Designing an antibody Fv against the toxin RelE

The target is the addiction module toxin RelE from Pseudomonadota: MPEKKPLEWSPRAQRNIESIRDYIAVDNPVAAQSVLGEIRRVAESLRNFPMMGHAGERVGTRELVLSKYPYTLIYRLTPKKIGIVAVTHQSRKYLS

The starting Fv, numbered sequentially along each chain, is: VH: EVQLVESGGGLVKPGGSLKLSCAASGFTFSKAVMSWVRQSPEKRLEWVATINRDGSKKYYPDSVKGRFTISRDNAKNTLYLQMSSLRSDDTAIYYCTRNNYVKNAMVYWGQGTILTVSS VL: DIVVTQSPKFMSTSAGDRVSITCKARQDVSYSLNWYQQKPGQSPKLLIYRASNRNTGVPDRFTGSGSGTDFTLTISSVQSEDVADYFCQQNYRLPHTFGAGTKLELK

Predicted complex (target, then binder):
Amino acid sequence: MPEKKPLEWSPRAQRNIESIRDYIAVDNPVAAQSVLGEIRRVAESLRNFPMMGHAGERVGTRELVLSKYPYTLIYRLTPKKIGIVAVTHQSRKYLS
Amino acid sequence: EVQLVESGGGLVKPGGSLKLSCAASGFTFSKAVMSWVRQSPEKRLEWVATINRDGSKKYYPDSVKGRFTISRDNAKNTLYLQMSSLRSDDTAIYYCTRNNYVKNAMVYWGQGTILTVSS
Amino acid sequence: DIVVTQSPKFMSTSAGDRVSITCKARQDVSYSLNWYQQKPGQSPKLLIYRASNRNTGVPDRFTGSGSGTDFTLTISSVQSEDVADYFCQQNYRLPHTFGAGTKLELK
């Protein structure tokens, strides 16, 4: 089997995940767990399909839009690893 | 059980003013993003206003901007829509809606309150 | 403003038939397209969010599909309780805009 690249979460991406969990959990702790689970599942799929996302707005990044929830994974693909740079909500500027 | 109950609709002459209310229960109101949506007599749906959790950000389409003001009182679990300079084409059923952040959709709708703007 | 155009405007069908309603966005809206059902005398109710996800309690016969600009709501076996108006809505950018609606009736 082809060698899978390691998946790493930046400090910014970790803070994004915690913020998403906390914002949802105020109203619905079960939904918060489901959303985080889906984010992690989709991020893990990049190890098998690293080119699944499209070219990002910032040079050198790629973006994978989740179909189930309104989140986008922003990542960098290097020869040695897949780095999750950020996780953003589609309507963040309108809802925060 | 989530409930949204609109009130304050009625008959108003063009140029007049009216304030709608929406009483909310069955959820933590202060943590919800809320909207108003109207439906014309021709059944066309139009988004009218959205307000964030603490009321610090408010959004409107050009059709009502400058004439309508959305507001909320989190202590009373109540959403408001202040309308002024009313026109005949503001005639509609006005729905109070609760947005769902995860689904990014208007999941809960009230039964609506009717505004008629007529001479 | 991102205009969404719904077709057909009116549909008459027989119980048990498969029907499809289309919604076309003027610009790419990714997955940010919702479907609402409004039965006579009732408020709109969410059927489908993010193009293809059924809301709680929505029967399996309702299927949403598409992304980008072209979206379809399919009812695989129409029931009498499905007589309603159906609206699509993009929520990719403000102002959020609705389609003009599709009225579904039974013969």

Every structure and binding effect described here is a computational prediction, not a measurement.

We begin with heavy-chain Y101M in CDR-H3, where the tyrosine lies against RelE Y23, I24, Y71, H89 and L95. With the starting parent as the baseline, predicted affinity stays about level, and the parent is kept. Methionine gives up RelE I24 and Y71 but holds the other contacts, including a backbone hydrogen bond to H89, which apparently suffices here.

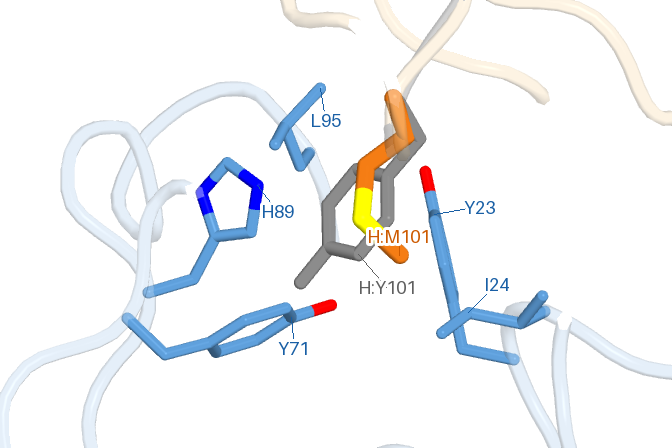
Heavy-chain Y101M beside RelE Y23, I24, Y71, H89 and L95, with the old side chain gray, the new one orange and target residues blue. The close-ups each come from a single predicted structure, whose polar contacts are dashed; some don't hold up in repeat predictions, and the text doesn't count them.

The next variant combines heavy-chain N52I with light-chain Y31W and S32H. The asparagine grazes RelE L95 and S96, the tyrosine rests on S67, and the serine hydrogen-bonds to Q90. The result is a looser predicted binder than the parent. It cannot be placed reliably on RelE; the larger rings may crowd the interface, but no single mutation can be blamed.

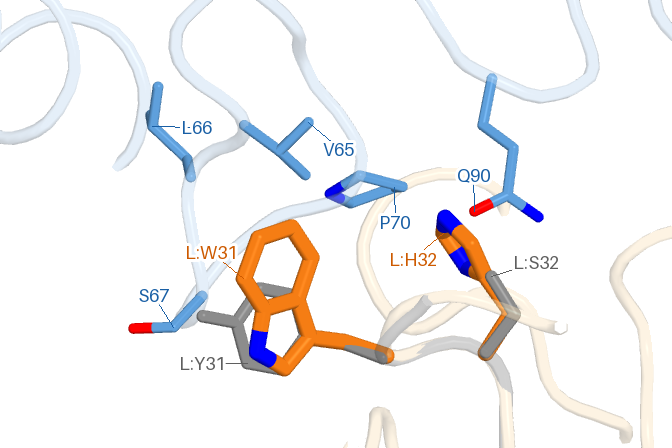
Light-chain S32H and Y31W, overlaid on the parent's pose, near RelE L66, S67, P70 and Q90.

Light-chain R50K alters a CDR-L2 arginine that lies across RelE Y69 and P70 and hydrogen-bonds to Q90 and the backbone of L66 and S67. Modelled binding trails the parent's, and the docking is uncertain. Lysine keeps the charge but probably cannot reproduce the flat guanidinium's spread of hydrogen bonds.

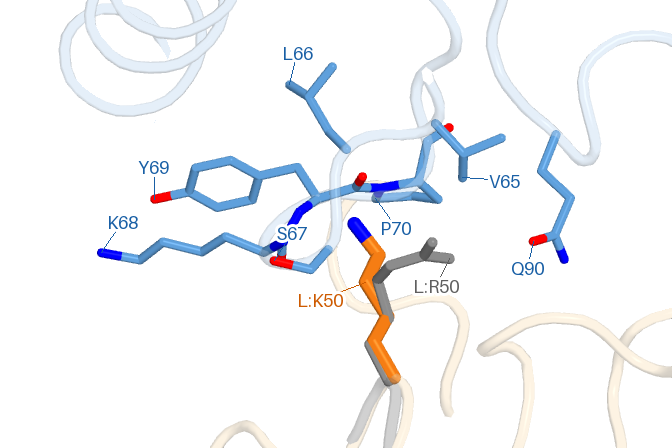
Light-chain R50K, overlaid on the parent's pose, with RelE L66, S67, Y69, P70 and Q90.

Light-chain Y31Q replaces the CDR-L1 ring resting on RelE S67. Relative to the parent, it lowers predicted affinity. No dependable complex emerges, so contacts cannot explain the loss.

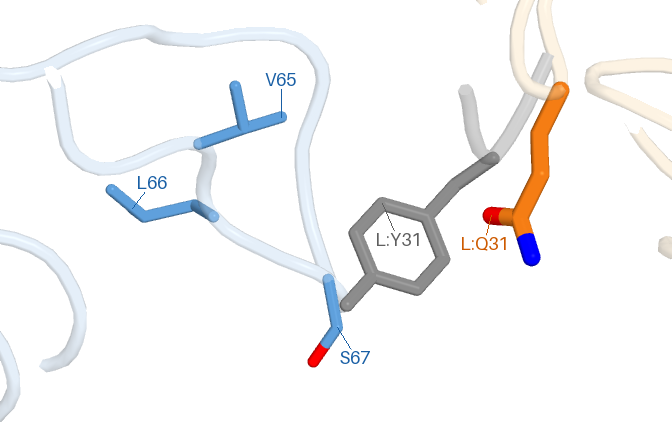
Light-chain Y31Q near RelE V65, L66 and S67.

Heavy-chain V102Y comes together with light-chain R50V and H96D. The valine touches RelE I24, V35 and Y69, the arginine makes the network just described, and the histidine has no steady partner. This variant is predicted to bind more tightly and becomes the parent. The tyrosine adds RelE A31 to the old contacts, light-chain V50 keeps RelE Y69 and P70 without the hydrogen bonds, and the aspartate forms a salt bridge with RelE K93. The pose shifts too: heavy-chain T50 and Y59 now lean on RelE K93, and heavy-chain V33 trades RelE L95 for Y94. Fuller packing and charge pairing plausibly both help, though this variant cannot separate them.

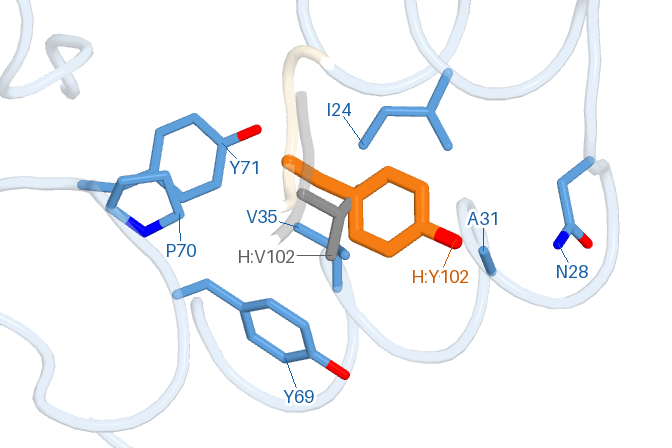
Heavy-chain V102Y among RelE I24, N28, A31, V35 and Y69.

Next are heavy-chain Y59L and Y102F with light-chain S32E. The first tyrosine contacts RelE K93, the second meets I24, A31, V35 and Y69, and the serine bonds to Q90. Predicted binding falls far behind the parent's, with no trustworthy pose. A lost ring, a lost hydroxyl or an awkwardly placed charge could each contribute.

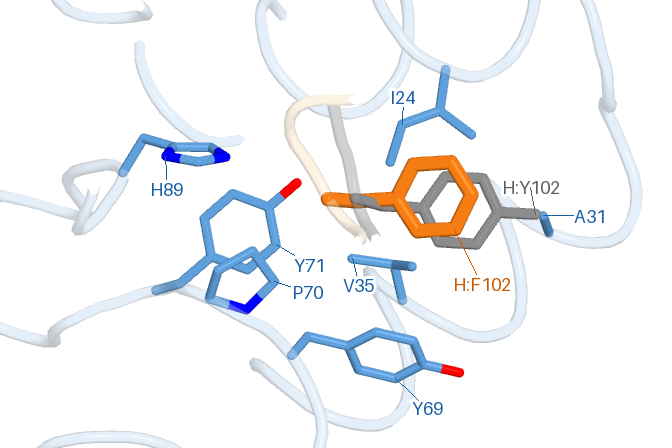
Heavy-chain Y102F, overlaid on the parent's pose, with RelE I24, A31, V35 and Y69.

Heavy-chain N100D changes a CDR-H3 residue that only brushes RelE Y94. Against the parent, computed affinity drops sharply. The binding mode is unresolved, but a new carboxylate might be repelled by nearby RelE D27 or unsettle the loop.

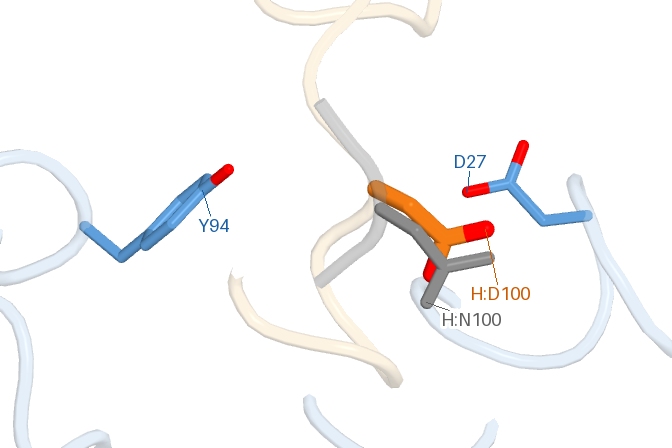
Heavy-chain N100D with RelE D27 and Y94.

Another variant joins heavy-chain N99R and Y101W to light-chain R93K. The asparagine skims RelE K93 and Y94, the tyrosine now nestles among I20, Y23, I24, Y71, H89 and Y94, and the arginine sits near the like charge of RelE R92. It is a weaker predicted binder than the parent. Tryptophan hydrogen-bonds to RelE Y71 and reaches R92 and L95 but leaves I20 and Y94, while the other new residues make little contact. The salt bridge from light-chain D96 to RelE K93 also disappears, which may outweigh the gains.

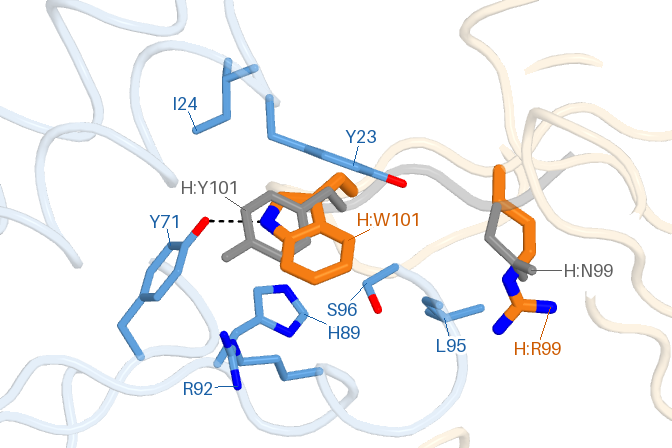
Heavy-chain Y101W and N99R with RelE Y23, I24, Y71, H89, R92 and L95.

Heavy-chain A32F enlarges a CDR-H1 alanine that has no lasting contact with RelE. Modelled binding surpasses the parent's, and the mutation is carried forward. The ring reaches RelE V26 and D27, and this added surface seems to repay the loss of a hydrogen bond from heavy-chain R53 to the RelE Y23 backbone.

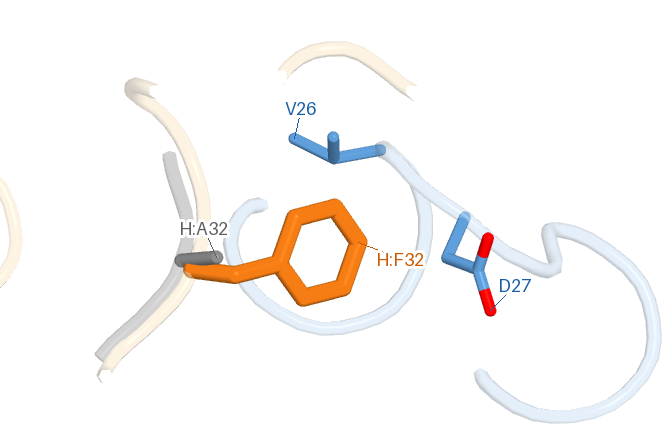
Heavy-chain A32F beside RelE V26 and D27.

Heavy-chain Y102V restores the original valine where tyrosine touches RelE I24, A31, V35 and Y69 and now also hydrogen-bonds to N28. Compared with the parent, it greatly lowers predicted affinity, leaving no well-defined pose. This isolates the tyrosine as important in the present background, presumably because valine lacks both its reach and its hydroxyl.

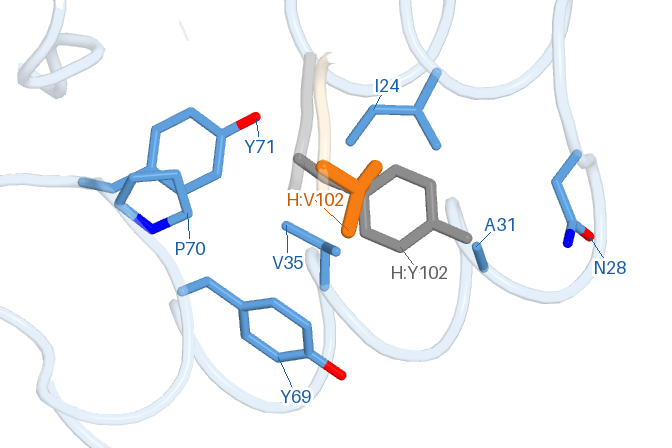
Heavy-chain Y102V among RelE I24, N28, A31, V35 and Y69.

Heavy-chain Y101M returns on this parent, whose tyrosine contacts RelE I20, Y23, I24, Y71, H89 and Y94. The variant is expected to bind more loosely. Methionine again keeps the backbone bond to RelE H89 and sheds I24 and Y71, but now forfeits I20 as well. The ring seems better seated since the pose shifted, which would explain why the same mutation was neutral earlier.

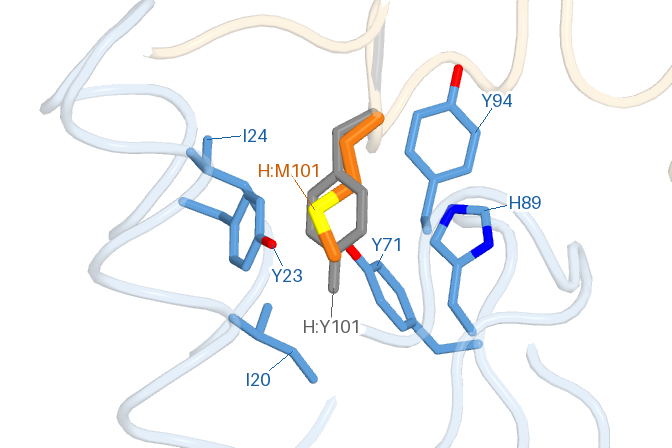
Heavy-chain Y101M with RelE I20, Y23, I24, Y71, H89 and Y94.

Light-chain Y31N removes a ring now lying along RelE V65 and S67. Predicted binding exceeds the parent's, making this variant the new parent. Asparagine hydrogen-bonds to the RelE L66 backbone, light-chain S30 bonds to RelE Q90, and heavy-chain R53 regains the RelE Y23 backbone, although losses include the salt bridge from heavy-chain R98 to RelE D27. The short amide may fit where glutamine is too long, but glutamine was tried on a different parent.

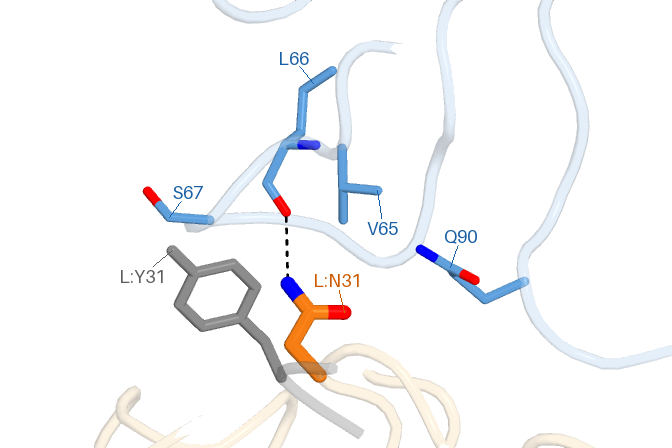
Light-chain Y31N near RelE V65, L66, S67 and Q90.

Heavy-chain N104T is combined with light-chain S32A and N91D. The heavy-chain asparagine sits against RelE P70 and H89, the serine now only grazes Q90, and the light-chain asparagine brushes RelE S91 and K93. With the parent as baseline, computed affinity falls steeply. Threonine keeps the same partners, alanine has none, and aspartate bonds through its backbone to RelE S91, while heavy-chain T50 loses RelE K93. These modest changes do not explain so large a drop, though partly burying a carboxylate could be costly.

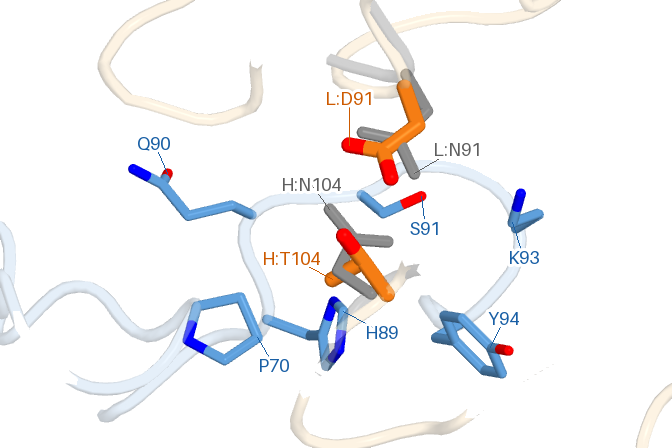
Heavy-chain N104T and light-chain N91D with RelE P70, H89, Q90, S91 and K93.

Heavy-chain F32Y, R53P and N104Q arrive together. The phenylalanine touches RelE D27, the arginine lies against and hydrogen-bonds to Y23, and the asparagine meets P70 and H89. The result is a far looser predicted binder than the parent, without a credible pose. Proline cannot make the arginine's bonds and may distort CDR-H2, but the other mutations could share the blame.

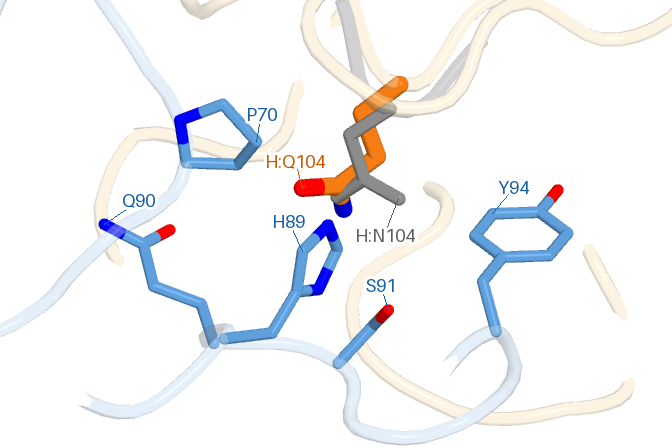
Heavy-chain N104Q with RelE P70, H89, Q90, S91 and Y94.

Heavy-chain Y59D puts an acid where a CDR-H2 ring leans on RelE K93. Modelled binding resembles that of the parent, which is retained. The aspartate finds no steady partner, and heavy-chain R53 loses a hydrogen bond to RelE Y23. The ring thus seems dispensable, and an acid near a lysine does not guarantee a salt bridge.

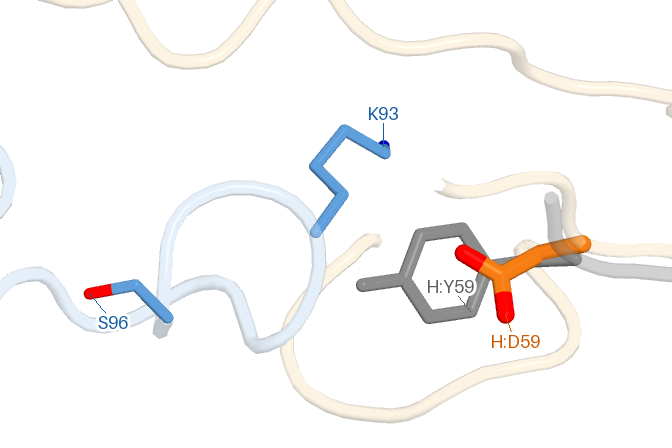
Heavy-chain Y59D near RelE K93 and S96.

The best design carries heavy-chain A32F and V102Y with light-chain Y31N, R50V and H96D. Its interface is confidently modelled, and its predicted binding is far better than that of the starting Fv.

Its sequence is: VH: EVQLVESGGGLVKPGGSLKLSCAASGFTFSKFVMSWVRQSPEKRLEWVATINRDGSKKYYPDSVKGRFTISRDNAKNTLYLQMSSLRSDDTAIYYCTRNNYYKNAMVYWGQGTILTVSS VL: DIVVTQSPKFMSTSAGDRVSITCKARQDVSNSLNWYQQKPGQSPKLLIYVASNRNTGVPDRFTGSGSGTDFTLTISSVQSEDVADYFCQQNYRLPDTFGAGTKLELK

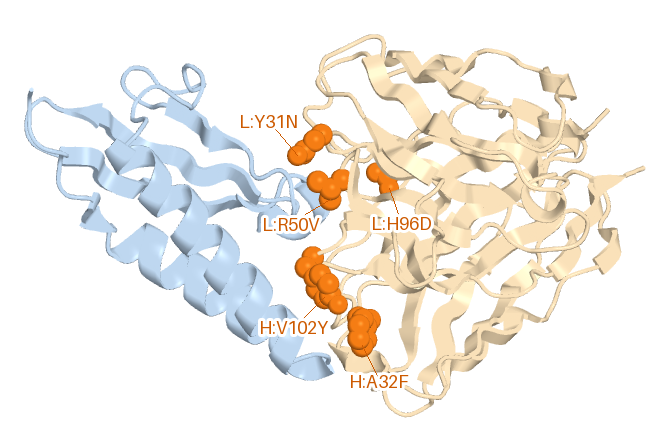
The final complex, with RelE pale blue, the Fv pale orange and side chains that differ from the start as orange spheres.

For this face of RelE, the predictions favor tyrosines at heavy-chain 101 and 102, the first against RelE I20, Y23, I24, Y71 and H89, the second covering I24, A31, V35 and Y69 and bonding to N28. They also favor phenylalanine at heavy-chain 32 beside RelE D27, and a short amide at light-chain 31 for the RelE L66 backbone. An acid at light-chain 96 pairing with RelE K93 and a valine at light-chain 50 over RelE Y69 and P70 belong to the preferred design, though neither is tested alone.

The models argue against shrinking either CDR-H3 tyrosine in the final pose, against aspartate at heavy-chain 100 and, at least in the starting Fv, against lysine at light-chain 50 or glutamine at light-chain 31. Heavy-chain R53 and N104 and light-chain S32 and N91 are probably best left alone, although that evidence comes only from combined mutations.